A loop methionine, with a leucine and a phenylalanine for neighbors, marked the hydrophobic part of an otherwise largely polar binding site. The site belonged to the PpiC domain of the foldase protein PrsA from Oceanobacillus iheyensis, and the binder was a 74-residue minibinder. All structures and binding outcomes here were predicted by computer, and none was measured.

Target sequence: NTEIQAQHILLENEEDVAEVQQKIEDGEDFGELAQEYSTDTGSAENGGDLGYFSAGSMVPEFEEAAFSLEAGEISDPVQSTHGTHIIKVND

Starting binder: QSFIIESVRRVGKVFTVNVRDLKTNILFPLFIEPDGVRIPATGLFLPSPSAESEEEARRIAEENMEKVKEYLGL

The two are predicted to dock like this:
């Protein structure tokens, strides 16, 4: 499958990463956490939704993590030049 | 034209434009924000007037497409 739909939360510091991970583990809604924590202003208000995208459209680190996930899975923290991503694949 | 806009959707103040590059078949989203165009998860931001309709969002995406594709290496 060369196209996936995913959400992400972009974070700039380790305290927020740890806090968001704990809240995800506690069952809080990923989309609401994106609204509260994400520094990606383009997607934050829409629950971190990135829409559908192909390989080749994102930074390599993000892409490698996103395309390795199954639907419903949430990644470990992923570093890029933009900060730390937590990624959830939906399709 | 070297791309197709497959969809435009509004959520709040942001339009999401899904673009398919015809040469590579790569699908990518663009966010048309009140102050500019953003490529999700990449940090690229191109200042632009806000869109008030899907038609305006489409036009803004088209106007910036050359720079967007250059950034993406397409």
């Amino acid at each position: 499958n060369t196209e996936i739909q995913a959400q992400h939360i972009l974070l700039e510091n380790e305290e927020d990463v740890a806090e968001v991970q704990q809240k995800i583990e506690d069952g809080e809604d990923f989309g609401e956490l994106a609204q509260e924590y994400s520094t990606d202003t383009g997607s934050a208000e829409n629950g971190g939704d990135l829409g559908y995208f192909s390989a080749g459209s994102m930074v390599p680190e993000f892409e490698e993590a996103a395309f390795s996930l199954e639907a419903g899975e949430i990644s470990d923290p992923v570093q890029s030049t933009h900060g730390t991503h937590i990624i959830k694949v939906n399709d | 034209q070297s791309f197709i806009i497959e969809s435009v959707r509004r959520v709040g103040k942001v339009f999401t434009v899904n673009v398919r590059d015809l040469k590579t078949n790569i699908l990518f989203p663009l966010f048309i924000e009140p102050d500019g165009v953003r490529i999700p998860a990449t940090g690229l931001f191109l200042p632009s007037p806000s869109a008030e309709s899907e038609e305006e969002a489409r036009r803004i995406a088209e106007e910036n497409m050359e720079k967007v594709k250059e950034y993406l290496g397409l």

In the starting model, the binder's third strand supplied much of the interface. Its Leu27 formed a backbone hydrogen bond with target Ser54, while Pro29 and Phe31 rested against target Met58 and Leu50, respectively. From the second strand, binder Arg20 made a salt bridge to target Glu3. A binder loop spanning positions 40 to 42 reached target Leu50, Phe62 and His82.

## Variant 1: Ile26 and Phe31

Mutating binder isoleucine 26 to threonine and phenylalanine 31 to leucine gave a predicted loss. On the third strand, Ile26 had lain against target Gly56 and Ser57, and Phe31 against target Gly42, Ser43 and Leu50. Both replacements offered less nonpolar surface, a plausible cost, but the variant could not be placed reliably on the target.

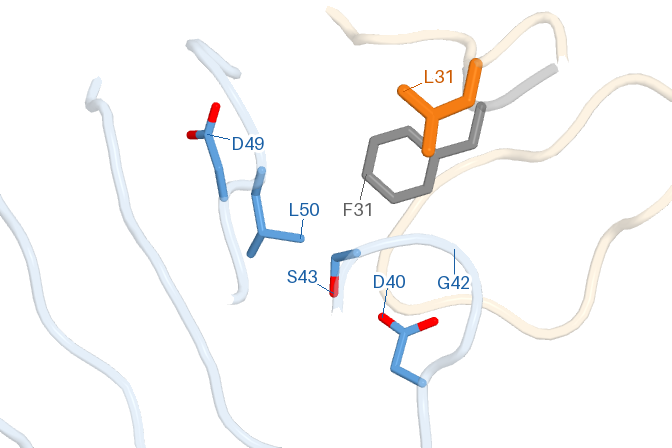
Phenylalanine 31 to leucine near target Gly42, Ser43 and Leu50, with the old side chain in gray, the new one in orange and target residues in blue. In every panel, a dashed line is a polar contact in that particular model; the description keeps to bonds found in a majority of the models.

## Variant 2: Pro40

With proline 40 mutated to methionine, the binder outperformed the starting design in silico. The loop proline had touched only target Leu50, whereas methionine also reached Met58 and Phe62. Its long, flexible side chain probably fitted this hydrophobic patch more fully. Binder Ala41 gave up target Phe62 but gained a backbone hydrogen bond to His82, and binder Lys13 gained one to target Glu45. This became the best design so far.

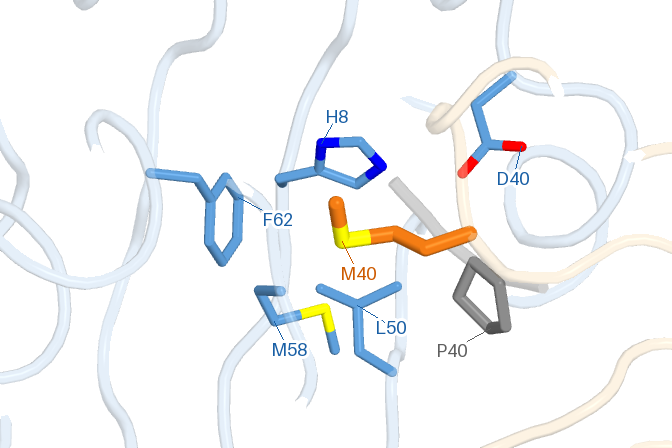
Proline 40 to methionine beside target Leu50, Met58 and Phe62.

## Variant 3: Asn18

Changing asparagine 18 to aspartate was predicted to weaken binding. From the binder's second strand, Asn18 had hydrogen-bonded to the backbone of target Tyr52. Aspartate has a similar shape but carries a charge and lacks the amide's hydrogen bond donor. Either difference could have mattered, though no dependable model of the complex emerged.

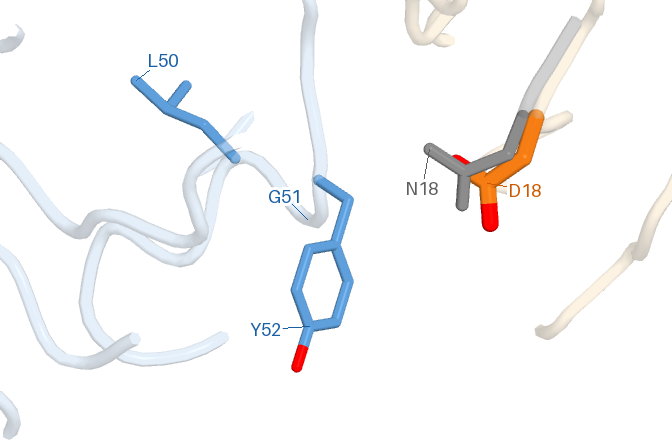
Asparagine 18 to aspartate near target Leu50, Gly51 and Tyr52.

## Variant 4: Val11 and Phe28

Valine 11 to alanine, combined with phenylalanine 28 to tyrosine, produced a large predicted loss. Val11, on the binder's first strand, had leaned on target Asn46, while Phe28 on the third only grazed target Ser57. The variant's binding position was uncertain, and the effect of trimming valine could not be separated from that of adding a hydroxyl to the ring.

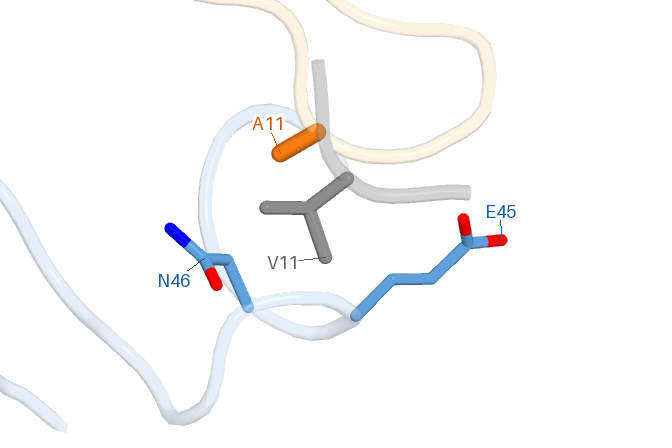
Valine 11 to alanine beside target Glu45 and Asn46.

## Variant 5: Leu27 and Phe28

A binder carrying leucine 27 to methionine and phenylalanine 28 to tyrosine was predicted to bind far more weakly. Leu27 had nestled against target Glu3 and Tyr52 while its backbone bonded to Ser54, and its branched shape may have steadied that arrangement. The new contacts could not be established. Although Phe28 hardly met target Ser57, tyrosine there had now appeared in two large losses, so it was also a suspect.

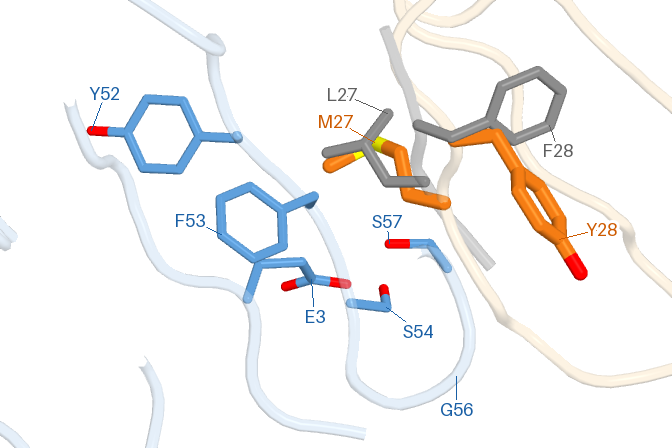
Leucine 27 to methionine and phenylalanine 28 to tyrosine near target Glu3, Tyr52, Ser54 and Ser57.

## Variant 6: Arg38 and Met40

Pairing arginine 38 to histidine with methionine 40 to proline underperformed in silico. On the binder's fourth strand, histidine preserved arginine's hydrogen bond to target Thr41 and added contact with target Thr41 and Gly42. Proline retained target Met58 but lost Leu50 and Phe62. Elsewhere, binder Ala41 traded its bond to target His82 for contact with Phe62, and binder Leu44 met His82. Reduced hydrophobic coverage at position 40 would fit variant 2, though histidine may have contributed.

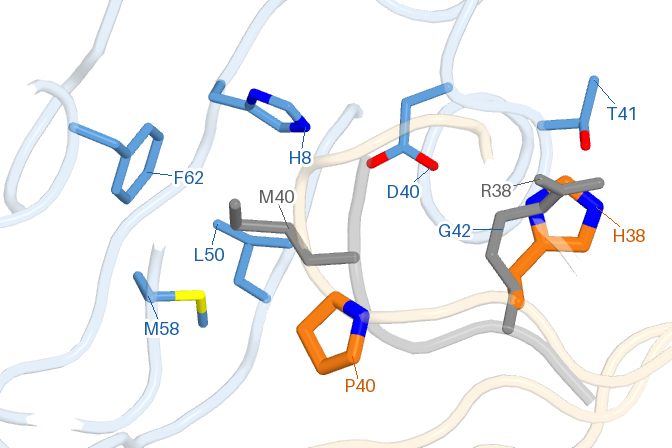
Arginine 38 to histidine and methionine 40 to proline near target Thr41, Gly42, Leu50, Met58 and Phe62.

## Variant 7: Arg20 and Glu33

Together, arginine 20 to lysine and glutamate 33 to glutamine were expected to hurt binding greatly. Binder Arg20 had paired with target Glu3, and Glu33 on the third strand had hydrogen-bonded to target Thr41 and the backbone of target Gly42. Lysine keeps the charge but loses arginine's forked tip, while glutamine keeps the shape but loses the charge. Either might have disturbed these bonds, but the modelled complex was too uncertain to tell.

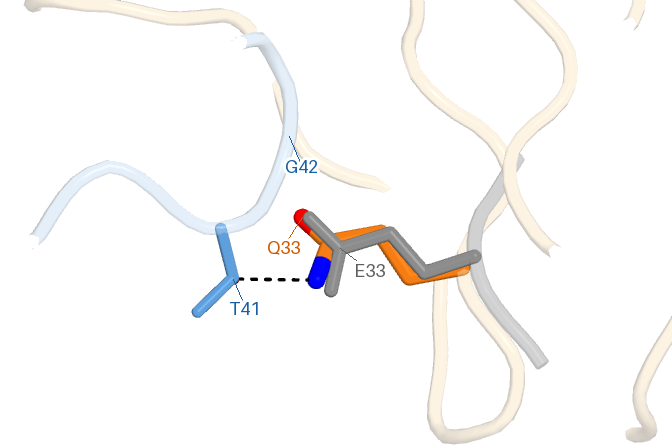
Glutamate 33 to glutamine beside target Thr41 and Gly42.

## Variant 8: Gly12 and Met40

Mutating glycine 12 to alanine and methionine 40 to glutamate brought a steep predicted loss, with no convincing bound arrangement. Binder Met40 had covered target Leo50's neighborhood, including Met58 and Phe62, where a carboxylate would probably be costly to bury. Binder Gly12 had only brushed target Glu45, although alanine could have strained its loop.

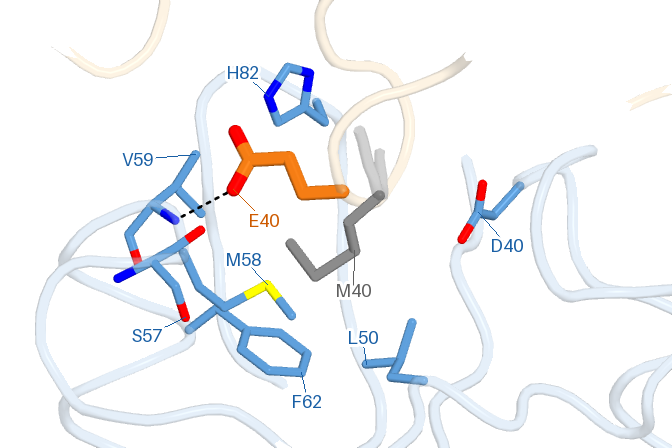
Methionine 40 to glutamate near target Leu50, Met58, Val59 and Phe62.

## Variant 9: Arg38 and Thr42

Arginine 38 to glutamate, together with threonine 42 to glycine, yielded a large predicted gain. Position 38 exchanged its hydrogen bond to target Thr41 for one to the backbone of target Gly42. The binder's new glycine lost threonine's backbone bond to target His82 and only skimmed Leu10, Asp40 and His82. Binder Ala41 picked up target Leu50 and Met58, as binder Met40 let go of Leu50 and Phe62.

These contacts did not readily explain the gain, especially as binder Glu38 and Glu33 both lay near the like charge of target Asp40. Glycine may have let the loop settle more comfortably, but neither mutation was tested alone. Both were carried forward.

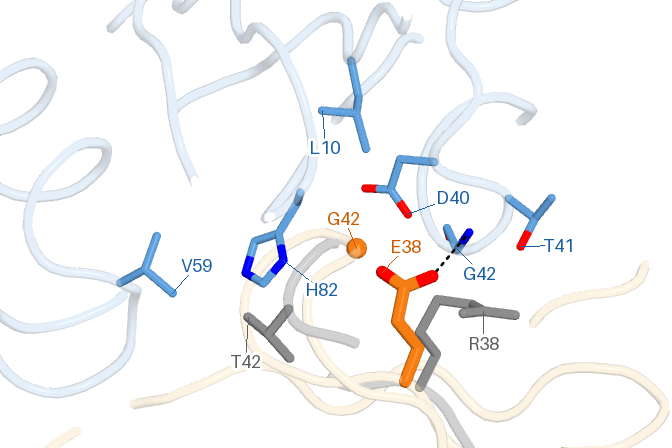
Arginine 38 to glutamate and threonine 42 to glycine near target Leu10, Asp40, Thr41, Gly42 and His82.

## Variant 10: Ile26 and Pro29

The variant with isoleucine 26 to serine and proline 29 to leucine underperformed badly in silico. Binder Ile26 had covered target Ser54 and Gly56, and Pro29 had sat against target Met58. Serine removed nonpolar bulk, while leucine replaced a compact, rigid ring with a larger side chain. Either could have unsettled the third strand, although the new contacts remained unresolved.

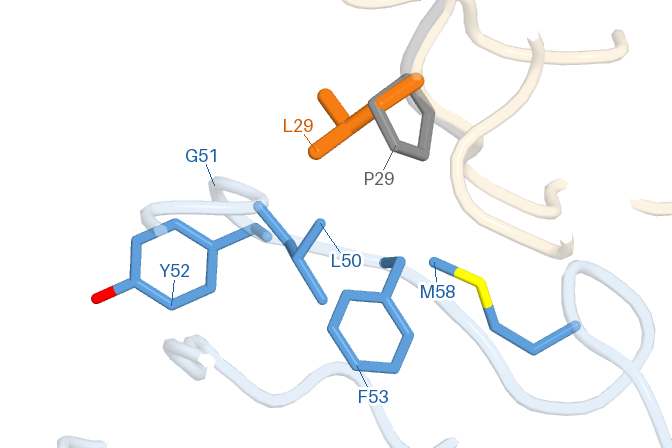
Proline 29 to leucine, overlaid on the earlier design's pose, near target Leu50, Phe53 and Met58.

## Variant 11: Arg20 and Glu38

Changing arginine 20 to tyrosine and glutamate 38 to tyrosine was predicted to weaken binding sharply. A neutral ring could not reproduce Arg20's salt bridge to target Glu3, and might have been too bulky where Glu38 had bonded to the backbone of target Gly42. No trustworthy placement was available to check either idea.

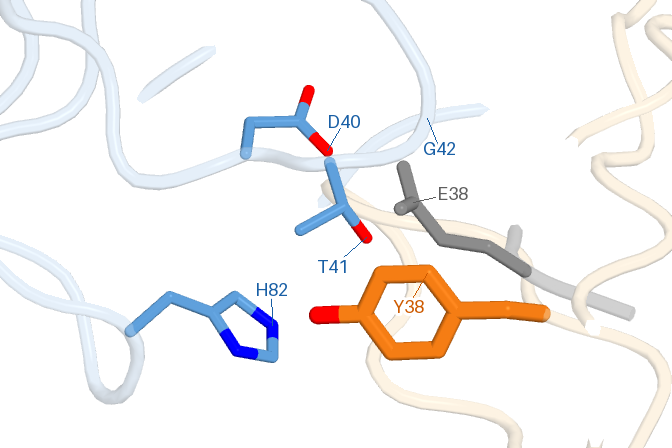
Glutamate 38 to tyrosine near target Asp40, Thr41, Gly42 and His82.

## Variant 12: Arg20 and Glu38

Arginine 20 to isoleucine plus glutamate 38 to alanine gave a large predicted loss. Neither new side chain kept a consistent contact, so the salt bridge to target Glu3 and the hydrogen bond to target Gly42 both disappeared. Binder Ala41 also left target Leu50 and Met58, while binder Ile26 gained Ser57. The missing polar links were a likely cause.

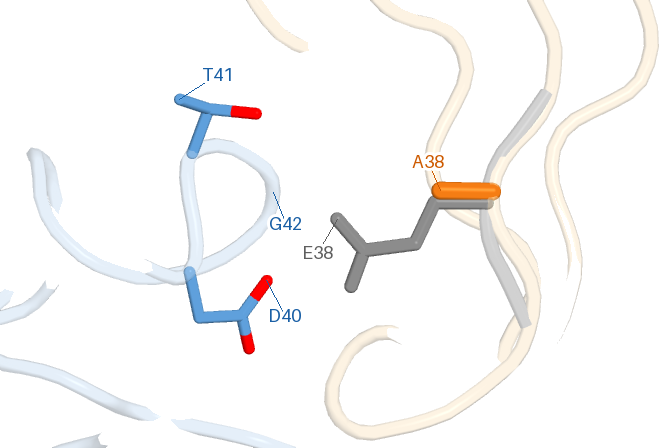
Glutamate 38 to alanine beside target Asp40, Thr41 and Gly42.

## Variant 13: Arg20 and Glu38

With arginine 20 to asparagine and glutamate 38 to leucine, the design was predicted to bind much more weakly, and its position on the target was unclear. Short, neutral asparagine was probably a poor partner for target Glu3, and leucine's side chain had no way to hydrogen-bond to target Gly42.

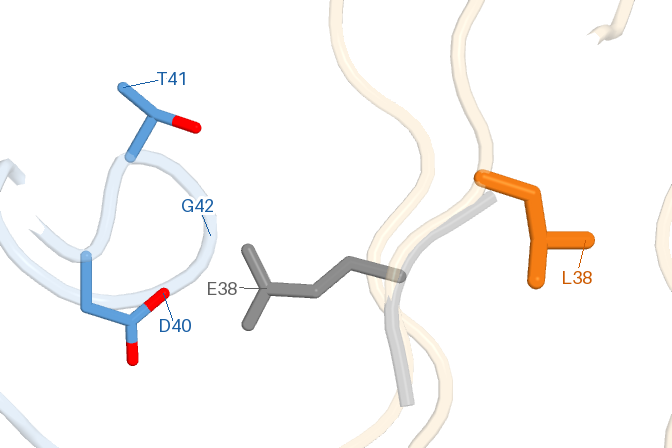
Glutamate 38 to leucine, overlaid on the earlier design's pose, near target Asp40, Thr41 and Gly42.

## Variant 14: Glu38

On its own, glutamate 38 to alanine was expected to hurt considerably. The hydrogen bond to target Gly42 vanished, and the binder loop's contacts shifted: Ala41 lost target Leu50 and Met58, while Met40 regained Leu50 and Phe62. Removing a negative charge near target Asp40 apparently did not compensate for the lost bond. Because a mutation at 38 sufficed for a large loss, variants 11 to 13 could not establish how much Arg20 mattered.

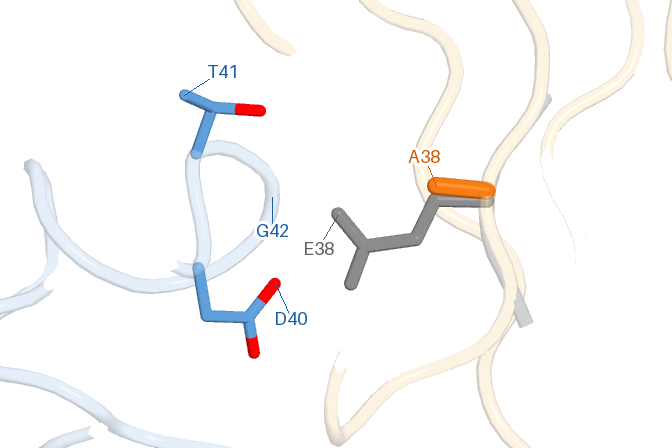
Glutamate 38 to alanine with target Asp40, Thr41 and Gly42.

## Variant 15: Leu44 and Leu74

Mutating leucine 44 to valine and leucine 74 to isoleucine was predicted to strengthen binding. Position 44 lay on the binder's fifth strand and position 74 at its C-terminus, and neither engaged the target consistently before or after. Binder Lys13 lost its backbone bond to target Glu45, so the contacts left the gain unexplained. Both mutations joined the best design so far.

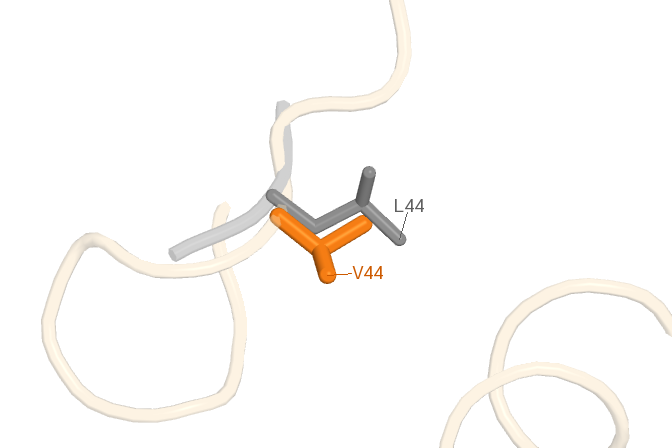
Leucine 44 to valine, with no target residue near enough to show.

## Variant 16: Glu38 and Ser53

Glutamate 38 to arginine, accompanied by serine 53 to threonine, gave a predicted gain, and both were kept. Arginine hydrogen-bonded to target Thr41 instead of target Gly42 and removed a like charge from beside target Asp40. The backbone of binder Gly42 now bonded to Asp40, and binder Lys13 recovered its bond to target Glu45. Binder position 53, in a loop, made no lasting contact in either form.

Better charge matching was a plausible reason, though threonine's share was unknown. The result also suggested that variant 9 had owed more to its glycine than to its glutamate.

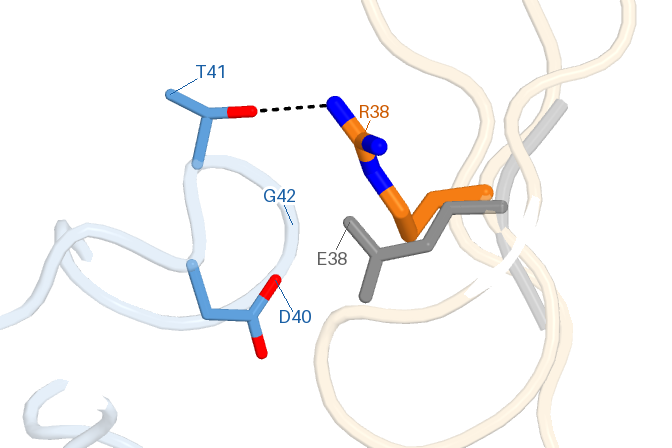
Glutamate 38 to arginine beside target Asp40, Thr41 and Gly42.

## Variant 17: Asn25 and Ala41

Combining asparagine 25 to leucine with alanine 41 to tyrosine underperformed by a wide margin in silico. Binder position 25, on the third strand, only grazed target Ser54 either way. Ala41 had fitted against target His8, Leu50 and Phe62. Tyrosine lost His8, added Met58, Val59, His82 and His85, and hydrogen-bonded to the Val59 backbone.

Elsewhere, binder Pro29, Met40 and Leu72 lost target Met58, Val59 and Ser57, respectively, though binder Phe31 gained Ser43 and Met40 gained Ser57. The large ring may have displaced its neighbors, showing how richer contacts at one position can accompany a poorer overall fit.

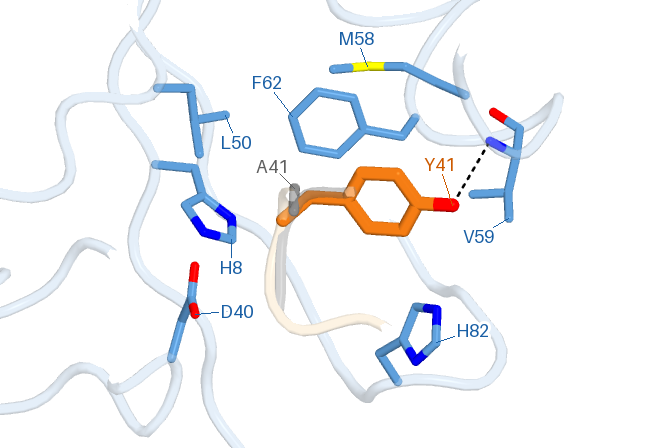
Alanine 41 to tyrosine among target His8, Leu50, Met58, Val59, Phe62 and His82.

## Variant 18: Leu27 and Phe31

Leucine 27 to tyrosine with phenylalanine 31 to leucine was predicted to weaken binding greatly. Binder Leu27 had been seated against target Glu3, Tyr52 and Phe53, and Phe31 against target Gly42 and Leu50. Tyrosine might have crowded the backbone pairing with target Ser54, while leucine at 31 had also featured in variant 1's loss. Without a reliable complex, neither could be singled out.

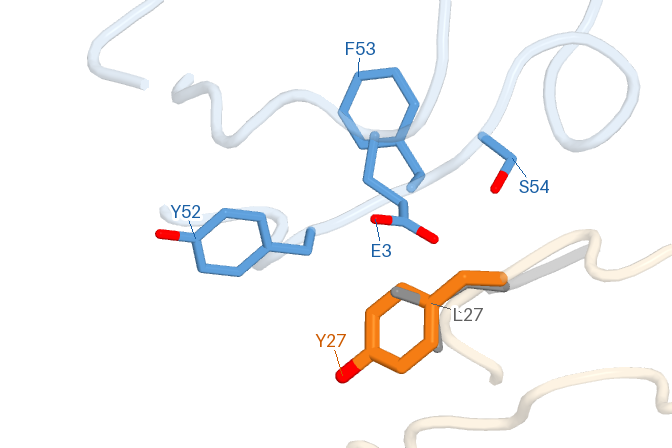
Leucine 27 to tyrosine near target Glu3, Tyr52, Phe53 and Ser54.

## Variant 19: Val44

Changing valine 44 to serine left predicted binding essentially unchanged. Both side chains merely brushed target His82, consistent with a peripheral position, although binder Met40 lost contact with target Val59. Valine was retained.

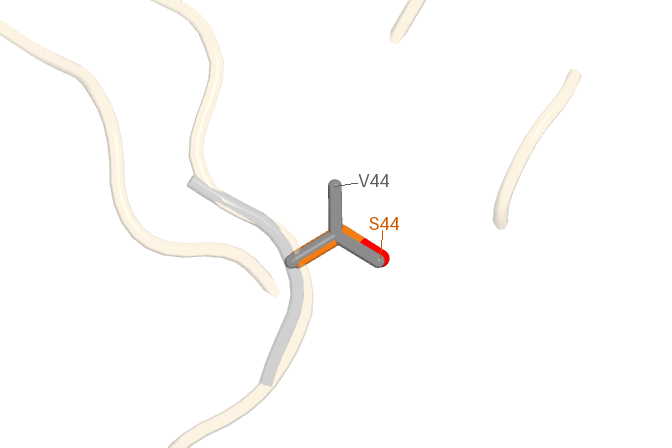
Valine 44 to serine, with no target residue close enough to appear.

## The final design and what the target favored

Variant 16 was the best overall and far outperformed the start in silico. It carried proline 40 to methionine, threonine 42 to glycine, leucine 44 to valine, serine 53 to threonine and leucine 74 to isoleucine, and its interface was modelled with confidence.

Final binder: QSFIIESVRRVGKVFTVNVRDLKTNILFPLFIEPDGVRIMAGGVFLPSPSAETEEEARRIAEENMEKVKEYLGI

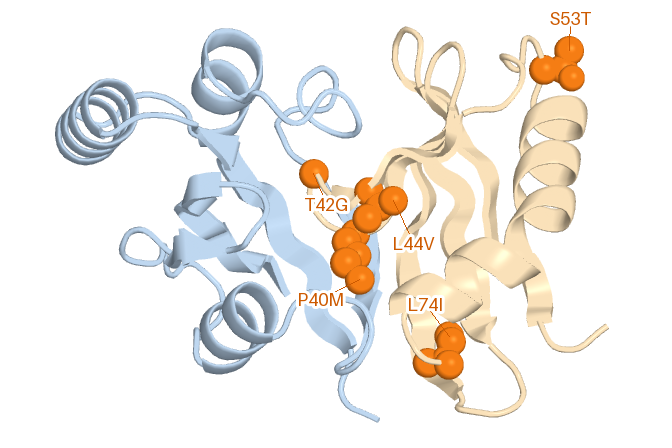
The whole final complex, with the target in pale blue, the binder in pale orange and side chains that differ from the start as orange spheres.

The predictions favored a binder loop with a flexible hydrophobic side chain followed by small residues: Met40 against target Met58 and Val59, Ala41 against target His8, Leu50 and Phe62, and Gly42 bonding through its backbone to target Asp40. Along the third strand, they favored keeping nonpolar Ile26, Leu27, Phe28, Pro29 and Phe31, with the backbone paired to target Ser54, although these positions were only mutated in pairs.

Around that core, the preferred binder residues were polar: Asn18 for the backbone of target Tyr52, Glu33 and Arg38 for target Thr41, and probably Arg20 for target Glu3. Position 38 did best with a long side chain able to hydrogen-bond. The predictions argued most directly against aspartate at 18, alanine at 38 and proline at 40. With less certainty, they also discouraged a negative charge at 40, a bulky ring at 41 and reshaping the third strand's nonpolar side chains.